# Nanobody design against a Herpetosiphon core-binding domain protein

The target is a core-binding (CB) domain-containing protein from Herpetosiphon.

Target sequence: MTMQELLVHERTLLGALDSFAGTLVRTRPQLAADYNEYLDDFAQRWIDSGYPNELDSISTYWVQAYLSSLSLAQREVAKAALHSFFDWAVSQGLIDQAPLSGGYLS

Starting nanobody, numbered sequentially along the chain: QVQLQESGGGLVQAGGSLRLSCTTSGFTFLIQAISWFRQAPGEEREFVGRIRIAIGFARYADSVKGRFTISRDNAKNTFYLQMNSLKTEDTAVYYCAALPPYGSGKYWGQGTQVTVSS

Predicted complex (target, then binder):
Amino acid sequence: MTMQELLVHERTLLGALDSFAGTLVRTRPQLAADYNEYLDDFAQRWIDSGYPNELDSISTYWVQAYLSSLSLAQREVAKAALHSFFDWAVSQGLIDQAPLSGGYLS
Amino acid sequence: QVQLQESGGGLVQAGGSLRLSCTTSGFTFLIQAISWFRQAPGEEREFVGRIRIAIGFARYADSVKGRFTISRDNAKNTFYLQMNSLKTEDTAVYYCAALPPYGSGKYWGQGTQVTVSS
């Protein structure tokens, strides 16, 4: 695998999630399993709905729809996982803005 | 030409085991994940499990958790679904799928029939 292929892979939704999983294990080991479960479920539903494996195409409306589809107990953990992931993605320069700005609008 | 090919399906008694294979070929990109789905007649296709290839993380549907395991053989571009403690409810056509790194949709295999009799 070339360096260029690694850089392209990291910018995909699944590639970014793989990189974030490594960060989670190091910084929040007690949460890593739960967060990875919800982040993978989110990615699965995004891709299964016909959307591309592209991090920067995810909309705030889709994130809210996903969260609304979960039970109240699951929603709290999933929201924390998505906030952590997208904030991390912004901090890494992978996207310009987290698709979670609905919290600011409320 | 991009291909996925499932094999290993068949007839098995409840409580038994089967191992399905998904052989990948013709891919010009790194596969990030392999998913297994199943579809019983008259029902929608149901997620069974997925493995994230780079980190080895696997996730399973609740209905199969603890009974099914996804693994791989790096040397052969082959992924496995080990199905243990099979139930009649597991009867379905099983599909593997791979995602392209960009764009939408999935690459699907043709499916392999699993029939669990009591």
């Amino acid at each position: 695998m070339t360096m260029q292929e690694l850089l392209v892979h990291e910018r995909t939704l699944l590639g970014a999630l793989d990189s974030f999983a490594g960060t989670l294990v190091r910084t929040r080991p007690q949460l890593a399993a739960d967060y990875n479960e919800y982040l993978d479920d989110f990615a699965q539903r995004w891709i299964d709905s016909g959307y591309p494996n592209e991090l920067d195409s995810i909309s705030t409306y889709w994130v809210q729809a996903y969260l609304s589809s979960l039970s109240l107990a699951q929603r709290e953990v999933a929201k924390a996982a998505l906030h952590s992931f997208f904030d991390w993605a912004v901090s890494q320069g992978l996207i310009d803005q987290a698709p979670l700005s609905g919290g600011y609008l409320s | 030409q991009v291909q996925l090919q499932e094999s290993g399906g068949g007839l098995v008694q409840a409580g038994g085991s089967l191992r399905l294979s998904c052989t990948t070929s013709g891919f010009t990109f790194l596969i990030q994940a392999i998913s297994w789905f199943r579809q019983a007649p008259g029902e929608e296709r149901e997620f069974v499990g997925r493995i994230r290839i780079a980190i080895g993380f696997a996730r399973y549907a609740d209905s199969v958790k603890g009974r099914f395991t996804i693994s791989r053989d790096n040397a052969k571009n082959t992924f496995y679904l080990q199905m243990n403690s099979l139930k009649t409810e597991d009867t379905a056509v099983y599909y593997c799928a791979a995602l392209p790194p960009y764009g939408s949709g999935k690459y699907w295999g043709q499916g392999t029939q699993v029939t669990v009799s009591s």

All structures, and every judgment that a change raises, lowers or preserves binding, are computed rather than measured.

## CDR2 and CDR1 against the target helices

Trial 1 makes R59E in CDR2 of the starting nanobody, the initial template. R59 lies against target E37 and forms salt bridges with target D40 and D41. The substitution is predicted to destabilize the complex severely, and no reliable pose emerges. A carboxylate here probably turns attraction to this acidic patch into repulsion.

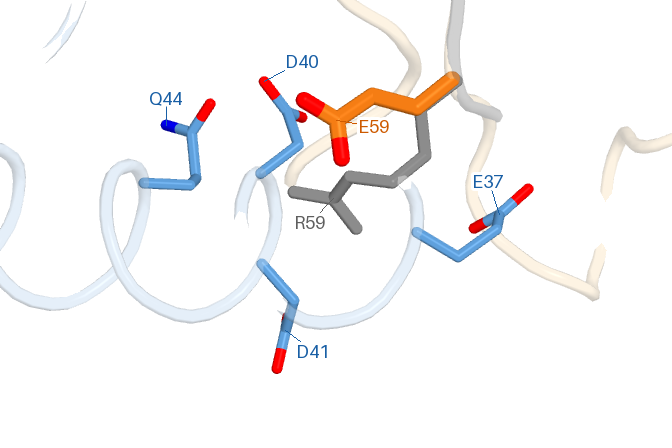
R59E laid onto the template's pose near target E37, D40 and D41, with the old side chain gray, the new one orange and target residues blue. These views use one predicted model apiece and draw its polar contacts as dashes; only those that persist from model to model count as bonds in the text.

Trial 2 tests Q32W in CDR1, where glutamine hydrogen-bonds to target H9, T12 and N53 and touches L14. The variant ranks lower and cannot be placed with confidence. Tryptophan may be too bulky for this partly polar site.

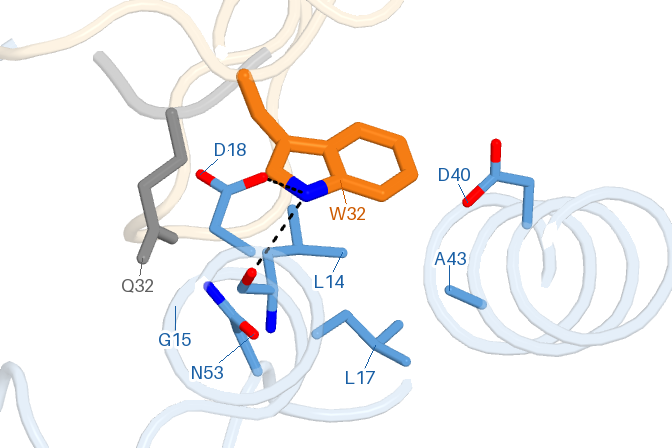
Q32W among target L14, D18, D40 and N53.

Trial 3 combines L30K/R59N/S104R/K106N. L30 rests on target M1 and H9, and R59 engages the acidic patch. In CDR3, S104 grazes target G50 to P52, while K106 pairs with target D48. This design is expected to be a weaker binder, and its pose is uncertain. Lost salt bridges are a plausible cause, though no substitution is isolated.

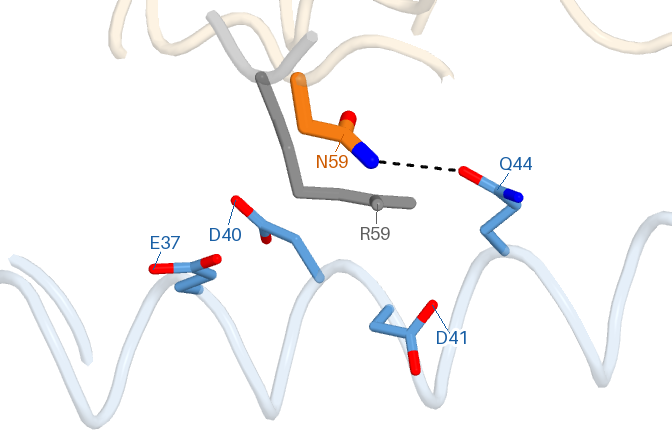
R59N beside target E37, D40, D41 and Q44.

Trial 4 introduces S35V at a CDR1 position with no lasting target contact. Binding is predicted to be weaker, and no dependable pose is found. The contacts do not explain the loss.

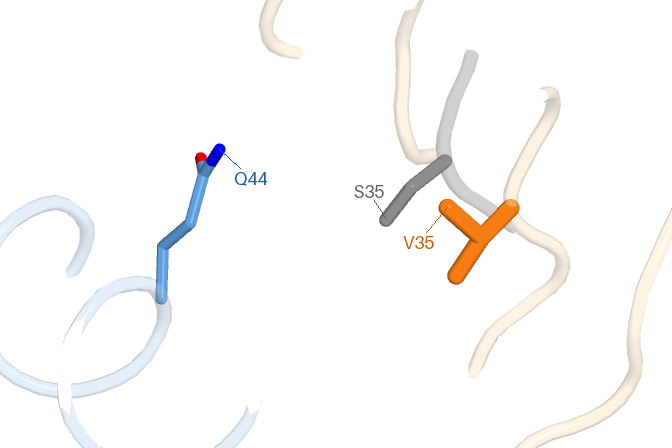
S35V shown with target Q44.

## CDR3 and the target loop around N53

Trial 5 makes G103T in CDR3, where the glycine backbone hydrogen-bonds to the backbone of target N53. The variant ranks far higher and becomes the template. Threonine keeps that bond, binder L99 now touches target N53, and binder R59 gains a salt bridge with target E37, although hydrogen bonds to target H9, L14 and Q44 drop away. Since the threonine side chain adds no contact, it may help by restricting a flexible loop to a suitable shape.

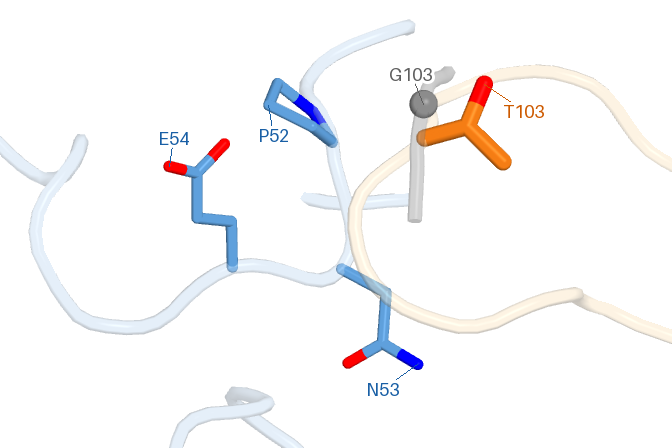
G103T beside target P52, N53 and E54.

Trial 6 tries P101I nearby, replacing a proline that leans on target V8. The change is predicted to be damaging. Isoleucine reaches both V8 and H9 of the target, but binder R59 loses its salt bridge to target E37, and binder L99 leaves target N53. Proline's rigidity may matter more in this pose than extra packing.

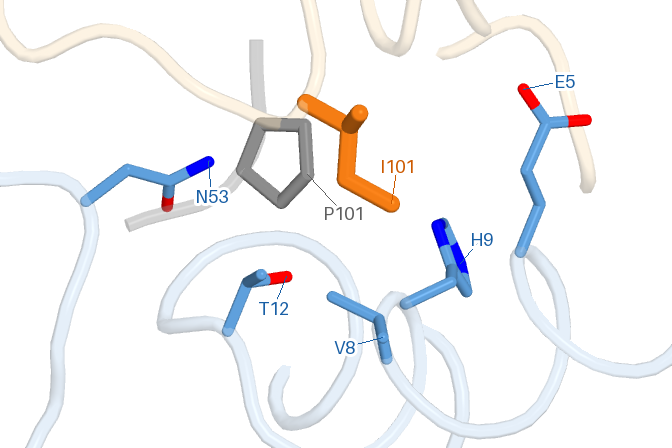
P101I near target V8, H9 and T12.

## CDR1 and the target's D40 to Q44 face

Trial 7 brings together F29I/L30I/R50F/R59I. F29 has no persistent partner and L30 touches target M1, while both CDR2 arginines pair with target D40 and contact Q44. The design is predicted to bind much more weakly and has no trustworthy pose. Placing hydrophobic groups against carboxylates likely costs a great deal, though the CDR1 changes may contribute.

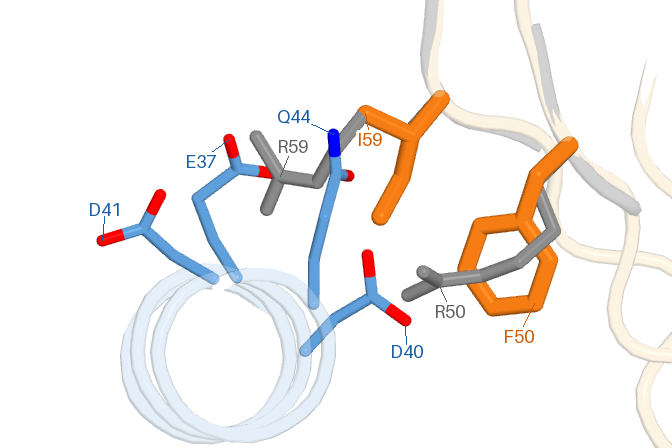
R59I and R50F laid onto the template's pose, with target E37, D40, D41 and Q44.

Trial 8 makes F29Y, adding a hydroxyl to that unengaged CDR1 ring. It ranks below the template. Tyrosine finds no steady partner either, and the contacts between binder R59 and target E37 change from a salt bridge and hydrogen bond to simple packing. Any effect appears indirect.

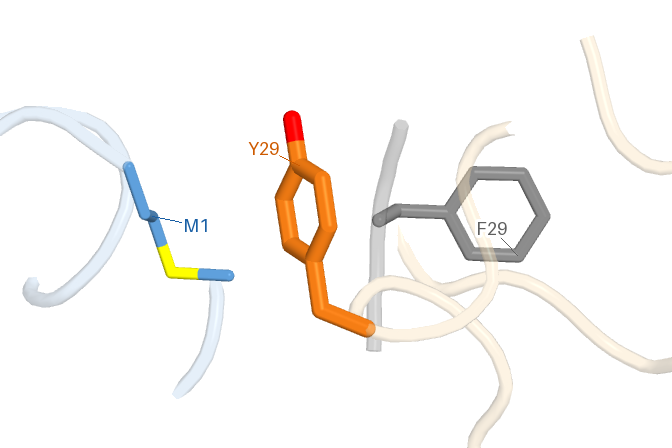
F29Y near target M1, with the old binder laid onto the new pose.

## CDR3 at target I47 and D48

Trial 9 tests K106Y, at a lysine that only brushes target I47 and D48 in the current template. The substitution is predicted to stabilize the complex and is carried forward. Tyrosine lies against target I47 and hydrogen-bonds to D48, while binder framework residue K65 gains a salt bridge with target E37. A ring tipped with a hydroxyl seems well suited to adjacent nonpolar and acidic residues.

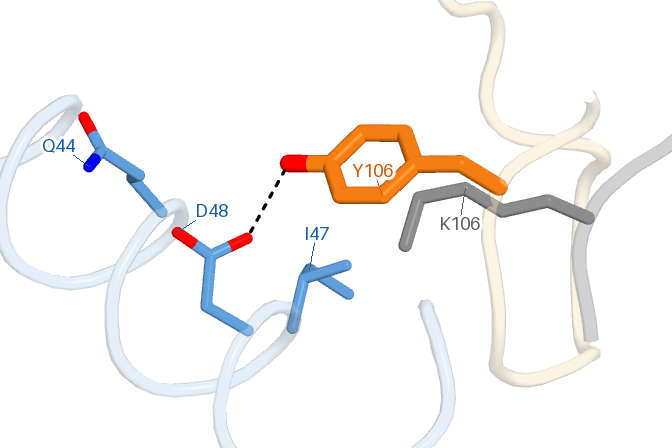
K106Y beside target Q44, I47 and D48.

Trial 10 applies R52T/L99Y/Y102R/Y106V. R52 bridges target D18 and D40, L99 contacts target L14, I47 and N53, Y102 covers target H9, R11 and T12, and Y106 holds target I47 and D48. The combination ranks far lower, with no convincing pose. Disturbing charge pairing and packing together probably removes too much support, but the individual costs are unknown.

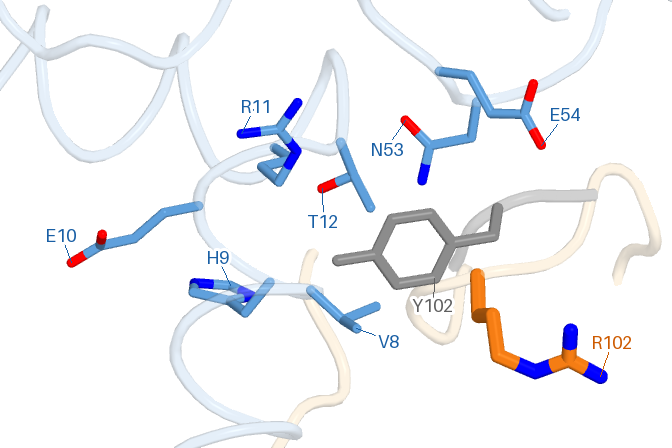
Y102R with target H9, R11, T12 and N53.

## CDR2 across target D18 and D40

Trial 11 makes R50M. The arginine forms a salt bridge with target D40, hydrogen-bonds to its backbone and rests on target Q44. A much weaker binder is expected. Methionine makes no sustained contact, and binder R59 also loses its salt bridge to target D40. This suggests that position 50 needs charge and hydrogen-bond donors, which a long nonpolar chain cannot supply.

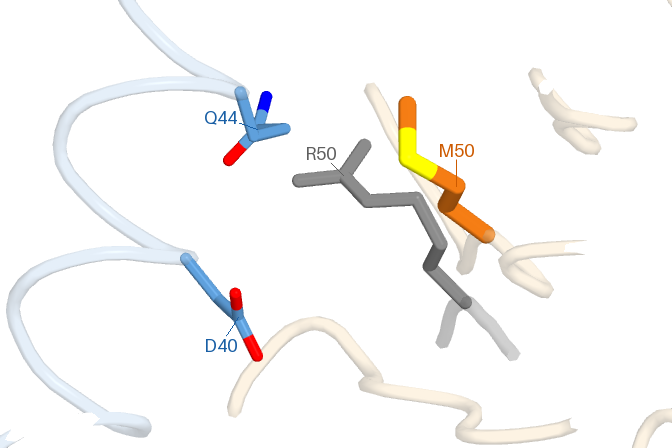
R50M facing target D40 and Q44.

Trial 12 combines I55W/R59K/L99I/Y102G. I55 touches target D18, R59 spans the acidic patch, L99 sits by target L14, and Y102 lies over target H9, R11 and T12. The set is predicted to be highly damaging. W55 extends to target A21 and G22, and I99 keeps leucine's partners. However, K59 no longer pairs with target D40, and G102 retains only a backbone bond to target N53. These losses may outweigh the added packing.

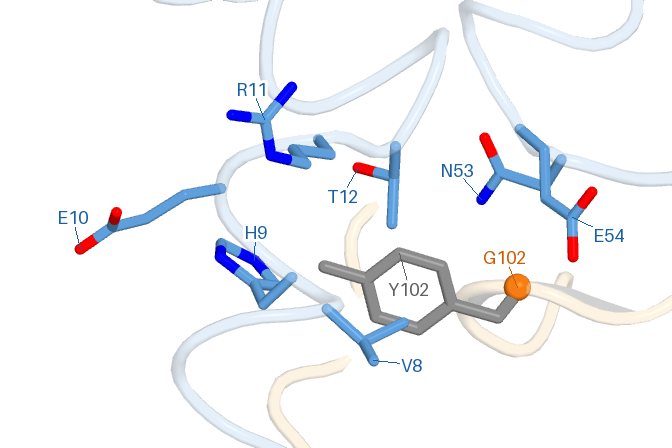
Y102G beside target H9, R11, T12 and N53.

## The loops around target L14 and D18

Trial 13 tests Q32Y, where glutamine now hydrogen-bonds to target T12 and N53 and touches L14. The substitution is predicted to be tolerated, ranking about level, and the template stays. The pose shifts, with tyrosine lying against target L14 and D18 and hydrogen-bonding to D40. Binder F57 leaves target D40 and binder L99 leaves target I47, so gains and losses may cancel.

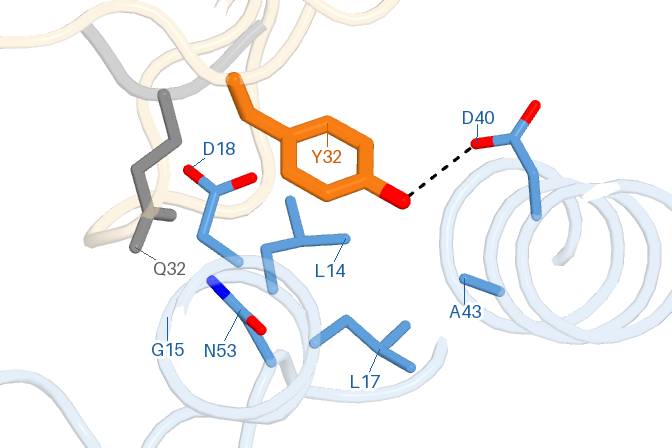
Q32Y among target L14, D18, D40 and N53.

Trial 14 makes Q32Y/P101D/S104N/Y106T. Along with the same glutamine, it replaces P101 on target H9, S104 on target Y51, and Y106 on target I47 and D48. The variant ranks far below the template. In a shifted pose, D101 hydrogen-bonds to target H9 but approaches the like charge of target D18. T106 scarcely reaches the target, and binder R50 loses its salt bridge. Repulsion and lost anchoring could both contribute.

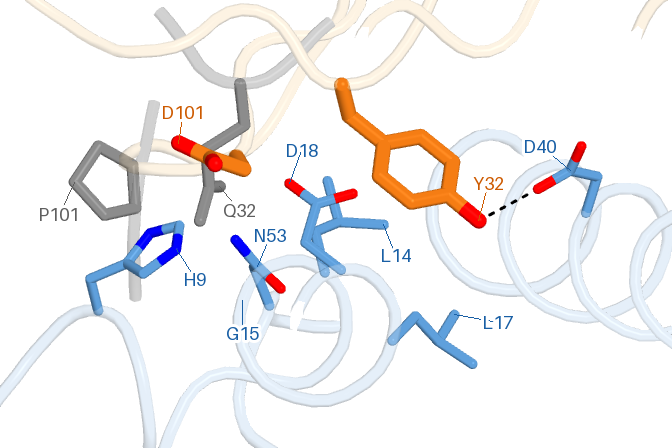
Q32Y and P101D with target H9, L14, D18 and D40.

Trial 15 makes Q32Y/I55V/F57L/P101I, changing that glutamine together with I55 on target D18, F57 on target N36 and D40, and P101 on target H9. This design is predicted to bind more tightly and becomes the template. The pose shifts, and Y32 again hydrogen-bonds to target D40. V55 settles on target A21 and V25, L57 meets target A32 and N36, and the I101 backbone bonds to target N53. The smaller CDR2 side chains may fit the pose that tyrosine encourages. Q32Y alone is neutral and P101I alone ranks lower in an earlier template, so credit stays with the combination.

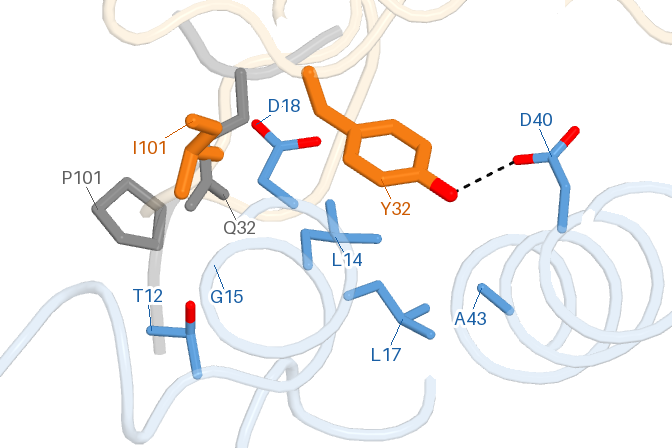
Q32Y and P101I with target T12, L14, D18 and D40.

Trial 16 introduces S104G at a CDR3 serine that only skims target I47, Y51 and N53. The ranking is essentially unchanged, and serine is retained. Glycine is similarly peripheral, suggesting that this side chain contributes little.

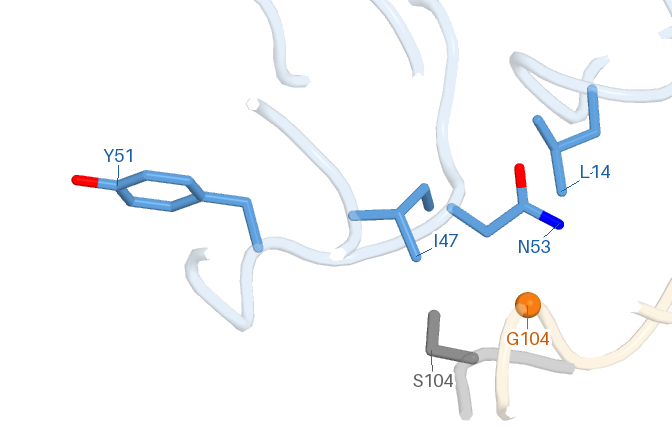
S104G near target L14, I47, Y51 and N53.

Trial 17 tries Y32W, enlarging the ring that contacts target L14 and D18 and bonds to D40. It is predicted to destabilize the complex strongly. Tryptophan presses against target L14, D40 and A43 without the hydrogen bond. Target D40 gains a salt bridge from binder R52 but loses the one from binder R50. As in trial 2, the indole may be too large to preserve the surrounding polar contacts.

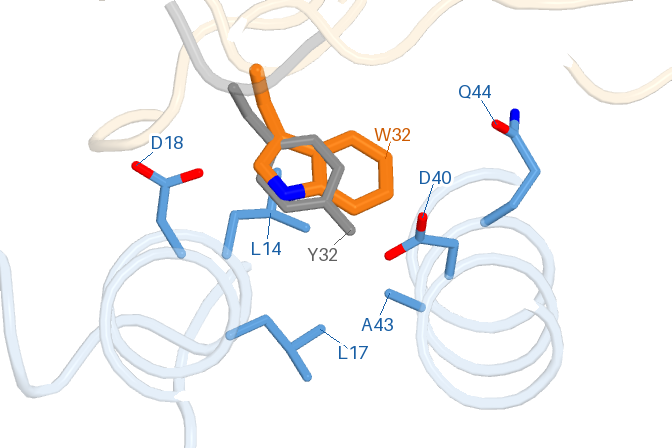
Y32W among target L14, D18, D40 and A43.

Trial 18 makes R52L in CDR2. The arginine pairs with target D18 and hydrogen-bonds to target N36 and the L17 backbone. Predicted binding stays about the same, and the template keeps arginine. Leucine rests against target D40, as binder Y32 now also does. New packing may offset the lost polar contacts, or those contacts may be worth little in this pose.

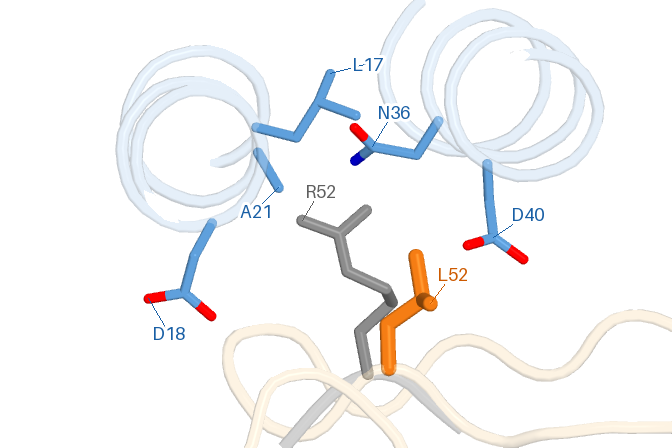
R52L beside target L17, D18, N36 and D40.

Trial 19 tests L99K in CDR3, where leucine meets target L14. The variant is expected to be a far weaker binder. Lysine still touches that residue, but binder Y106 loses its hold on target D48, and binder R50 loses its bond to the target D40 backbone. A charge is probably costly at this nonpolar contact.

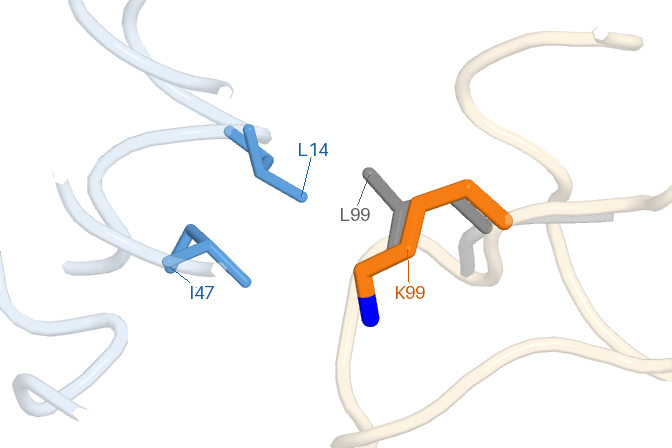
L99K next to target L14 and I47.

## What the target wants from a binder

The best design overall comes from trial 15. It carries Q32Y/I55V/F57L/P101I/G103T/K106Y, ranks far higher than the starting nanobody and has a confidently predicted interface.

Final sequence: QVQLQESGGGLVQAGGSLRLSCTTSGFTFLIYAISWFRQAPGEEREFVGRIRIAVGLARYADSVKGRFTISRDNAKNTFYLQMNSLKTEDTAVYYCAALPIYTSGYYWGQGTQVTVSS

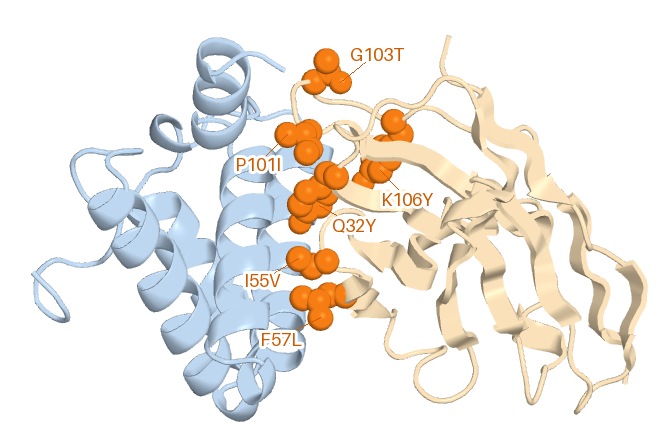
The final complex, with the target pale blue, the binder pale orange and side chains that differ from the start as orange spheres.

The predictions favor arginines at binder positions 50 and 59, facing the target's acidic patch of E37, D40 and D41. Binder R52 is more negotiable, since leucine is tolerated there in the final template despite the loss of a salt bridge.

In CDR3, they favor threonine at 103, with its backbone bonded to target N53, tyrosine at 106 beside target D48, and leucine at 99 against target L14. Tyrosine at binder position 32 is favored in company with V55, L57 and I101, so these are best kept as a set. Position 104 accepts serine or glycine.

The predictions argue against an acid at binder position 59, methionine at 50, lysine at 99 and tryptophan at 32. They also advise care at binder F29 and S35, where substitutions rank lower even though neither residue steadily touches the target.